An outer face built largely of strands poses a mixed chemical problem: hydrophobic side chains lie among charged and polar ones, and a binder has to cover the former without leaving the latter short of partners. The site here belonged to an autotransporter domain-containing protein from Neisseria meningitidis, and the binder was a nanobody. All structures and effects were computed, and none was measured in an experiment.

Target sequence: MGYEKYKDTEVGEKTTINVEREAFYTKAHADLTSDLGSGWYLNPWAEVKVDLNAKLKQNATVSGASSNINAKTRGWGVGVGANIGKQITDTVGIEAGPFYKHRHFKASGDFVLDGENTRVDPTKINEYGVRVGVKF

Starting nanobody: QVQLQESGGGLVQAGGSLRLSCAASGSGFAINIAGWYRQAPGKQRELVAHSINKDNTEYADSVKGRFTISRDNAKNTVYLQMNSLKPEDTAVYYCNANLVFLDGRPKNYWGQGTQVTVSS

Folding the sequences together gives this model.
């Protein structure tokens, strides 16, 4: 069981947008560390994350007028990756490796926008890159 | 990936009309705030019109009564109807939109622009 909250503010020309996303989730993570010898190691991993309850609030203002949106943003995600690392001391290592994550958000519930009911269709987000870290 | 694409620009005589369109490509979002900006050669980009909703729009003083912003949320498209055009309306017109994404990211997007030229 986990909790996350994201807040951000974007300021544009004559506009201000405040965003807050809040979620309670469960996450399962599995990994394996394989000794490659001489202090080197390989660490493949995988994870799954499922939102139990999640909502988005967005407030946008222009010249004192505002738009307020509240939407459900439940989703799930999977991630995979592999780290290659080198133990530098008995307790400290440096590692890096590629990762791939996929998030899927279910369609939002109906909310009012521009005087009409609306909804956001399901959203898929793919993220991939390389991470670098220190192991203790 | 979301892209904003403007269309409907061109050459028109003074007193004429043009309708600009801005289509947001992609899925997984809704348009919250949308607006039109313009930039004449040698000048800074200026606001032309904003829309939060049908009852809350803002126009630059120079275009009030001549330009009308509107939108079709089902098509993720924003329009600018430009009437009684004047040579000083000559500029590149840009669409700007704030989109609602379910992951909570605030996102402002700009189009690449469409040229409007008003001849005397």
């Amino acid at each position: 069981m986990g909790y996350e909250k994201y807040k951000d503010t974007e300021v544009g020309e004559k506009t201000t947008i405040n965003v807050e996303r809040e979620a309670f989730y469960t996450k399962a993570h599995a990994d394996l560390t394989s000794d490659l010898g001489s202090g080197w190691y390989l660490n493949p991993w995988a994870e799954v994350k499922v939102d139990l309850n999640a909502k988005l609030k967005q407030n946008a203002t222009v010249s004192g007028a505002s738009s307020n949106i509240n939407a459900k943003t439940r989703g799930w995600g999977v991630g995979v990756g592999a780290n290659i690392g080198k133990q530098i001391t008995d307790t400290v290592g440096i590692e890096a490796g590629p990762f791939y994550k996929h998030r899927h958000f279910k369609a939002s519930g109906d909310f009012v926008l521009d005087g009409e009911n609306t909804r956001v269709d399901p959203t898929k987000i793919n993220e991939y890159g390389v991470r670098v870290g220190v192991k203790f | 990936q979301v892209q904003l694409q403007e269309s409907g620009g061109g050459l028109v005589q003074a007193g004429g009309s043009l309708r600009l369109s801005c289509a947001a490509s992609g899925s997984g979002f809704a348009i919250n705030i949308a607006g039109w900006y313009r930039q004449a050669p040698g000048k800074q980009r200026e606001l032309v019109a904003h829309s939060i909703n049908k009852d809350n729009t803002e126009y630059a003083d120079s275009v009030k009564g001549r330009f009308t912003i509107s939108r079709d949320n089902a098509k993720n498209t924003v329009y600018l109807q430009m009437n009684s055009l004047k040579p000083e309306d000559t500029a590149v017109y840009y669409c700007n939109a704030n989109l609602v994404f379910l992951d909570g990211r605030p996102k402002n997007y700009w189009g690449q622009g469409t040229q409007v030229t008003v001849s005397s």

Residues are numbered sequentially along each chain, without an antibody numbering scheme. In the starting model, CDR1 lay against target S67 and I69, CDR2 and the nearby framework met target D114, and CDR3 reached a hydrophobic patch of target F105, V120 and I125. Each candidate was made from, and compared with, the best design so far, called the current lead.

## Candidate 1: N53->R

The CDR2 substitution N53->R left computed binding essentially unchanged and was not kept. Like the asparagine, the arginine rested against target D114. It added a hydrogen bond to the backbone of target S66, with no evident benefit.

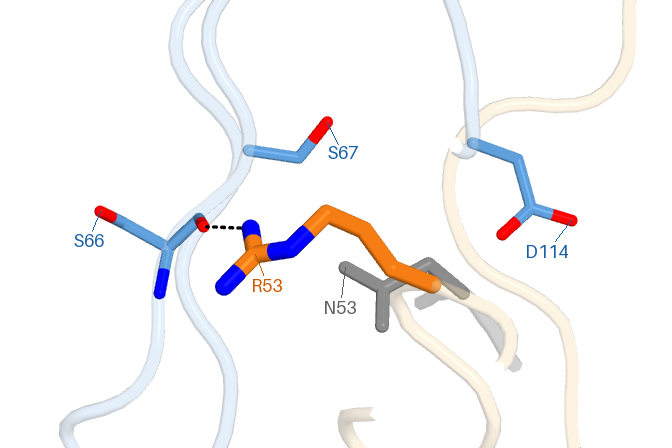
N53->R near target S66, S67 and D114, with the old side chain in gray, the new one in orange and target residues in blue. The close-ups each come from a single predicted structure, whose polar contacts are dashed; a bond that most other predictions lack is treated as absent in the text.

## Candidate 2: N32->R, F101->Y

With N32->R in CDR1 and F101->Y in CDR3, the candidate drew level in silico, and the current lead stayed. R32 kept the hydrogen bond to target S67 and added one to target Q58, but binder N98 lost its own bond to Q58 and binder G28 its bond to target T123. Gains and losses may have cancelled. Either aromatic at binder 101 only grazed target L56.

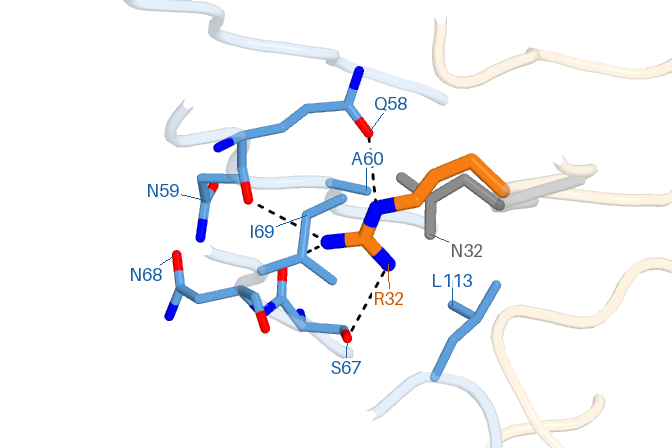
N32->R beside target Q58, S67 and I69.

## Candidate 3: L102->F, P106->T

The CDR3 pair L102->F and P106->T underperformed in silico and was dropped. The leucine had nestled among target T73, F105 and V120, and the proline against target V19. The variant could not be placed reliably, so neither substitution could be singled out.

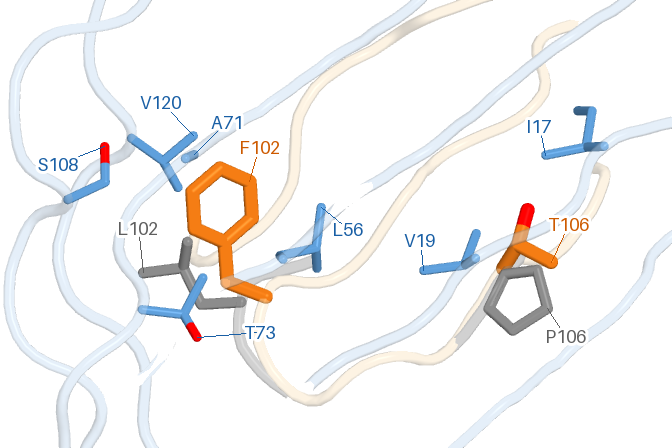
L102->F and P106->T with target I17, V19, T73 and V120.

## Candidate 4: N32->E, K54->N

Computed binding went up with N32->E in CDR1 and K54->N in CDR2, and both were carried forward. Where N32 had hydrogen-bonded to target S67, E32 also reached target Q58, while N54 gave up the lysine's backbone bond to target D114. Binder W110 gained contact with target E13. Arginine at 32 had reached the same partners in a candidate that gained nothing, so the Q58 bond alone did not explain the result.

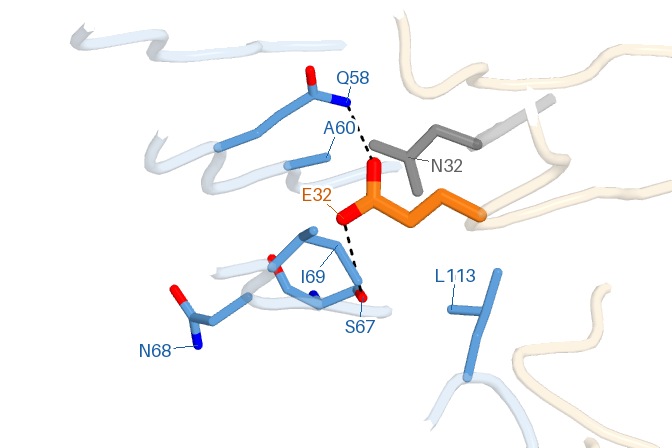
N32->E among target Q58, A60, S67 and I69.

## Candidate 5: E32->T, N108->K

Combining E32->T with N108->K in CDR3 lowered computed binding, and neither was retained. T32 touched target Q58 and I69 but lacked the glutamate's hydrogen bonds, perhaps because it was too short. N108 had lain on target T15 and bonded through its backbone to target E10, whereas K108 merely brushed E10.

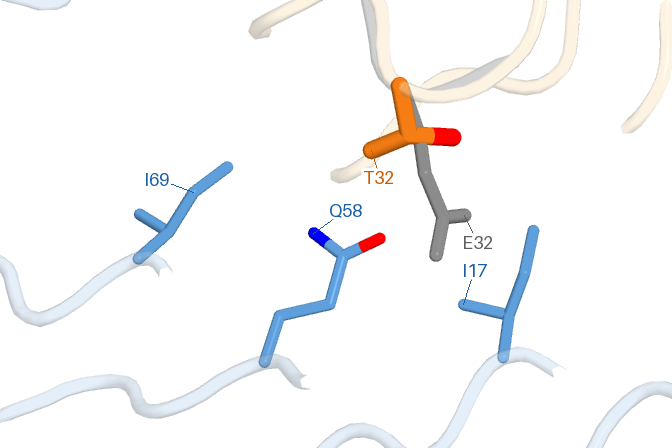
E32->T near target I17, Q58 and I69, with the old binder laid onto the new pose.

## Candidate 6: G28->R, L102->I

G28->R in CDR1 and L102->I in CDR3 sent computed binding sharply down and were discarded. No dependable pose emerged. G28 had skirted the target stretch from V120 to T123, where arginine may not have fitted, and isoleucine's branching near the backbone may have disturbed the leucine's fit with target F105 and V120.

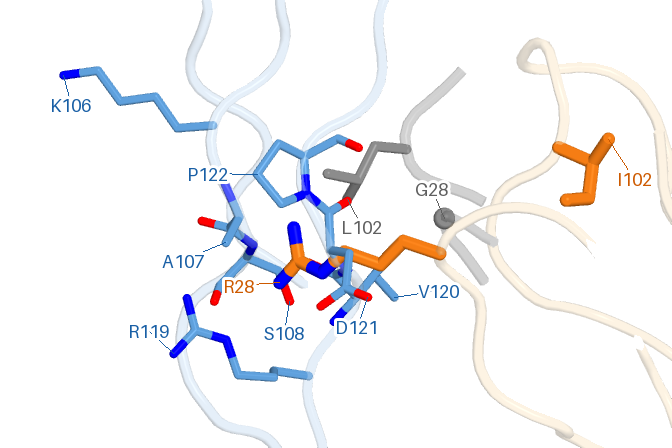
L102->I and G28->R laid onto the earlier design's pose, near target S108, V120, D121 and P122.

## Candidate 7: G28->K, I31->P

The CDR1 substitutions G28->K and I31->P underperformed heavily in silico, leaving the current lead in place. Again the pose was uncertain. Both original residues had made only marginal contact, I31 with target L113, so their value may have lain in loop shape: glycine permits unusual backbone angles, while proline restricts them.

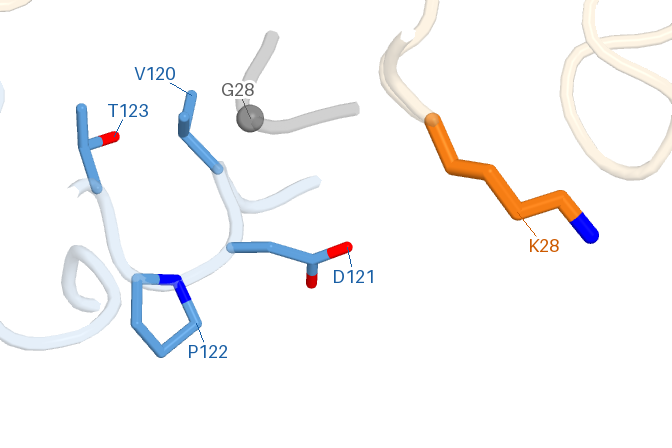
G28->K laid onto the earlier design's pose, beside target V120, D121, P122 and T123.

## Candidate 8: D103->Y

On its own, D103->Y in CDR3 outperformed the current lead in silico and replaced it. Both side chains lay against target F105 and I125, but an aromatic ring presumably suited these hydrophobic partners better than a carboxylate, which is costly to remove from water. The backbones of binder F101 and L102 also gained hydrogen bonds to target R21, and binder V100 met target V120, although L102 left target T73.

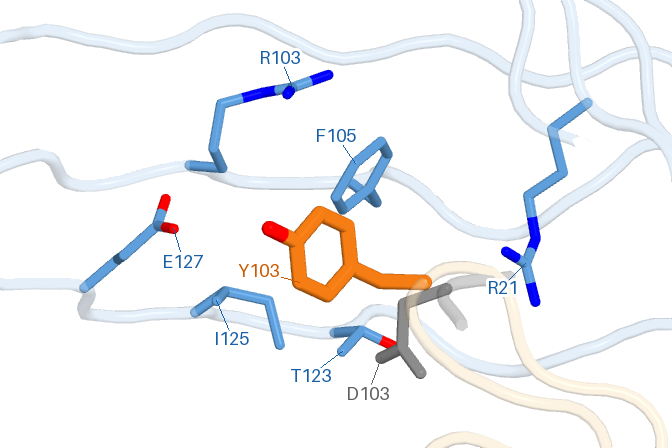
D103->Y with target R21, F105 and I125.

## Candidate 9: F101->Q, G104->S

Computed binding fell steeply with the CDR3 substitutions F101->Q and G104->S, which were set aside. Both original residues had offered backbone hydrogen bonds to target R21. A change in loop conformation could have broken these, but the variant had no trustworthy pose to confirm it.

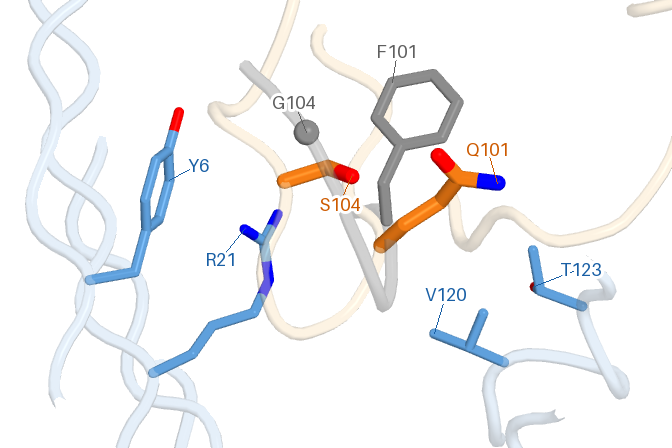
F101->Q and G104->S laid onto the earlier design's pose, near target Y6, R21, V120 and T123.

## Candidate 10: I33->M, L102->W, R105->K

A candidate carrying I33->M in CDR1 with L102->W and R105->K in CDR3 underperformed in silico and was not adopted. The tryptophan covered more of the target than leucine, extending to L56 and A71. However, M33 kept only target V62 of the isoleucine's partners, and K105 lost the arginine's salt bridges to target D8 and E10. Wider coverage apparently did not repay such losses.

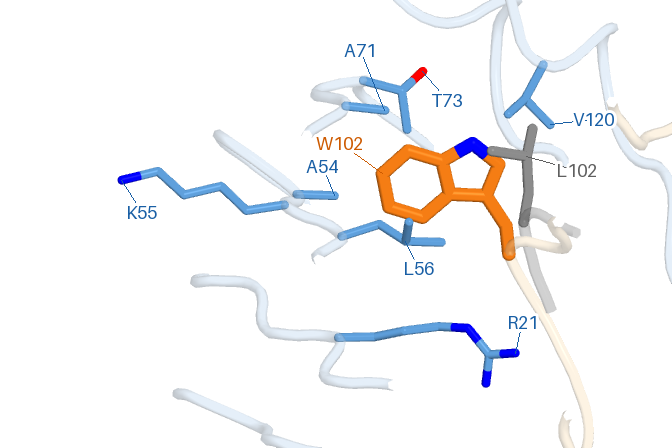
L102->W among target R21, L56, A71, T73 and V120.

## Candidate 11: E32->Q, I33->G, N98->L

Together, E32->Q and I33->G in CDR1 and N98->L in CDR3 raised computed binding and became part of the current lead. Q32 hydrogen-bonded to the backbones as well as the side chains of target Q58 and S67, plausibly because an amide can donate where a carboxylate only accepts. G33 surrendered the isoleucine's contacts, while L98 added target T15 to the existing contact with target I17. Binder framework residues Y37 and R45 engaged target E13, the latter by a salt bridge. The credit could not be divided among the substitutions.

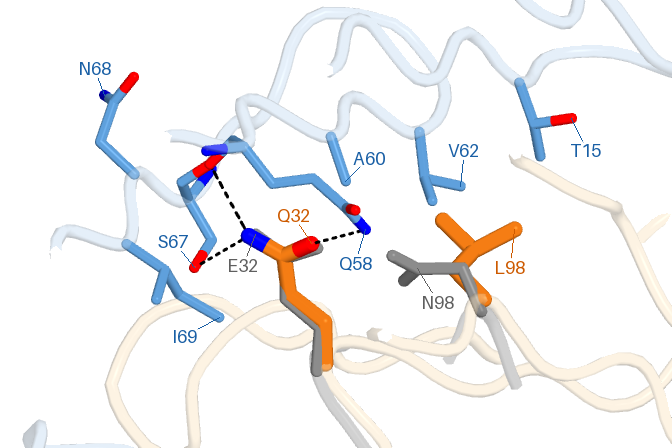
E32->Q and N98->L with target T15, Q58, A60 and S67.

## Candidate 12: N96->H, V100->N, Y103->D

The CDR3 set N96->H, V100->N and Y103->D fell far below the current lead in silico and was rejected. H96 found no lasting partner. N100 hydrogen-bonded to target Q58 but lost the valine's contact with target V120, and D103 returned a charge to target F105 and I125. Making this hydrophobic contact more polar was a likely cause.

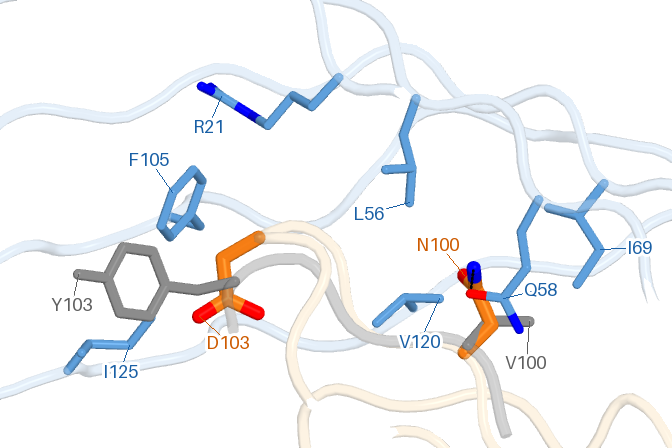
V100->N and Y103->D near target Q58, I69, F105, V120 and I125.

## Candidate 13: I52->Y, N53->I, P106->V

A large drop in computed binding followed I52->Y and N53->I in CDR2 with P106->V in CDR3, and none was kept. I52 had fitted against target A60 and A65 to S67, N53 had bonded to the target S66 backbone, and P106 had rested on target D8, E10, I17 and V19. Without a credible pose, the cause remained unresolved.

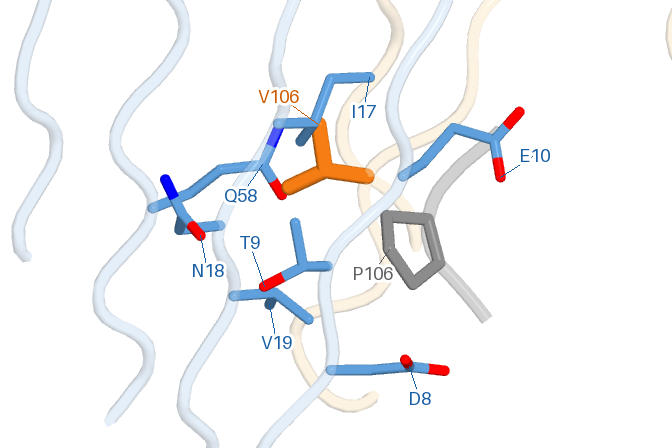
P106->V laid onto the earlier design's pose, beside target D8, E10, I17 and V19.

## Candidate 14: Y103->D

The lone reversion Y103->D underperformed in silico, so tyrosine stayed. Aspartate still touched target F105 and I125, but binder V100 left target V120, and binder F101 and G104 lost their backbone bonds to target R21. This largely mirrored candidate 8. The decline was smaller than in candidate 12, suggesting that N96->H, V100->N or both had done further harm there.

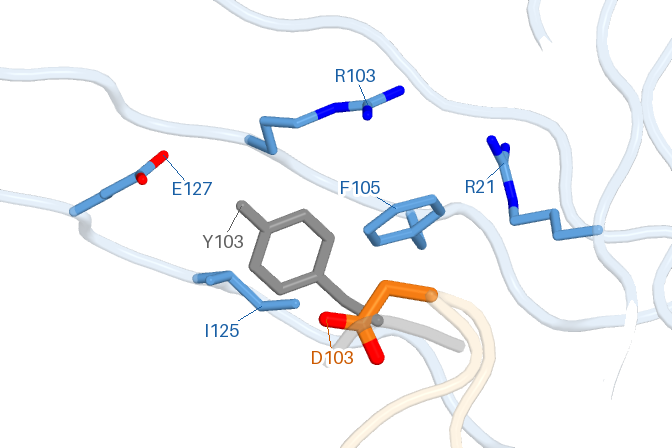
Y103->D with target R21, F105 and I125.

## Candidate 15: I52->V

Shortening a CDR2 side chain by I52->V made no appreciable difference to computed binding, and isoleucine was retained. Valine still lay along target A65 to S67 and exchanged target A60 for V62. This surface seemed to accept either branched aliphatic residue.

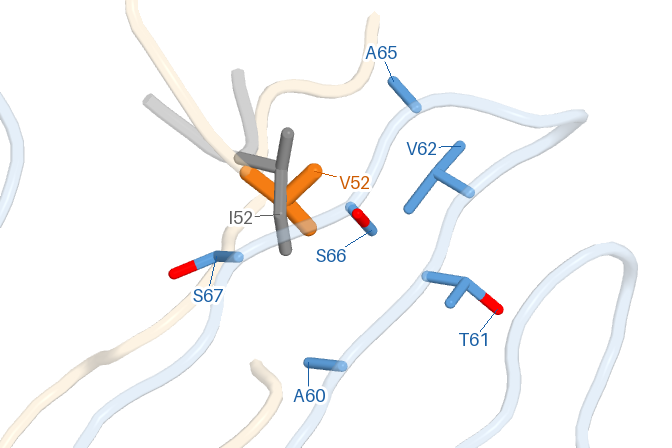
I52->V beside target A60, V62, A65, S66 and S67.

## Candidate 16: F101->P, N108->S

With F101->P and N108->S in CDR3, computed binding went far down, and the pair was abandoned. P101 lacked the backbone bond to target R21, possibly because its ring reshaped the loop, and S108 lost the asparagine's hydrogen bond to target T15. Binder Y37 and R45 also let go of target E13.

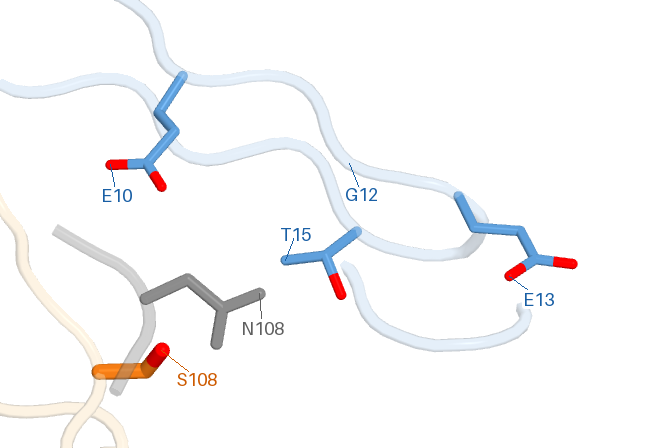
N108->S near target E10, G12, E13 and T15.

## Candidate 17: N53->L, L99->P, Y103->I

N53->L in CDR2 with L99->P and Y103->I in CDR3 underperformed in silico, and the current lead stood. L53 traded a hydrogen bond to the target S66 backbone for contact with target S67 and L113, while P99 preserved the backbone bond to target Q58. I103 still met target F105 and I125, yet binder F101 and L102 lost their bonds to target R21. Hydrophobicity alone may not have sufficed at 103, though the other substitutions clouded that inference.

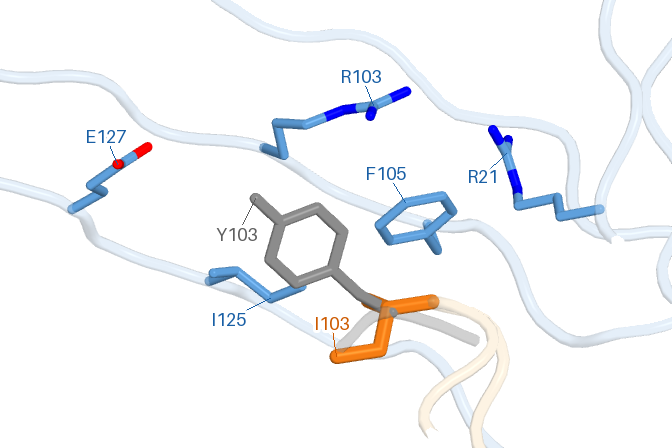
Y103->I with target R21, F105 and I125.

## The resulting design

The best design was candidate 11, which far outperformed the starting nanobody in silico and had a confidently predicted interface. Its net substitutions were N32->Q, I33->G, K54->N, N98->L and D103->Y.

Final sequence: QVQLQESGGGLVQAGGSLRLSCAASGSGFAIQGAGWYRQAPGKQRELVAHSINNDNTEYADSVKGRFTISRDNAKNTVYLQMNSLKPEDTAVYYCNALLVFLYGRPKNYWGQGTQVTVSS

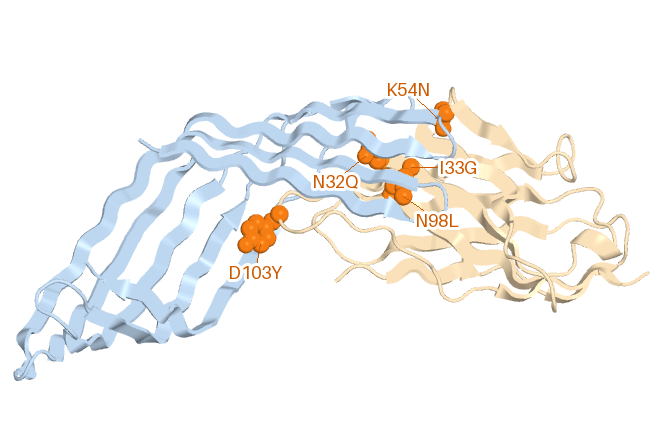
The final complex, with the target in pale blue, the binder in pale orange and side chains that differ from the start as orange spheres.

## What the target favored

The clearest predicted preference was for tyrosine over aspartate at binder 103, against target F105 and I125, the only substitution isolated in both directions. Around it, the predictions favored aliphatic V100 and L102 on target V120, and a CDR3 backbone able to hydrogen-bond to target R21. The best design also placed L98 and P106 on target I17, and either isoleucine or valine served at binder 52.

On the polar parts of the site, the predictions favored designs with glutamine at binder 32 bridging target Q58 and S67, and asparagine at binder 108 meeting target T15, although neither was tested alone. Binder arginines answered the target's acids: R105 paired with target D8 and E10, R45 with target E13, and R71 with target D114.

The predictions disfavored combinations that replaced binder G28, G104 or P106, introduced proline into the loops, changed L102, or made position 100 polar, though these warnings all rested on grouped substitutions. Neither an added hydrogen bond nor a larger contact area was enough in itself to raise computed binding.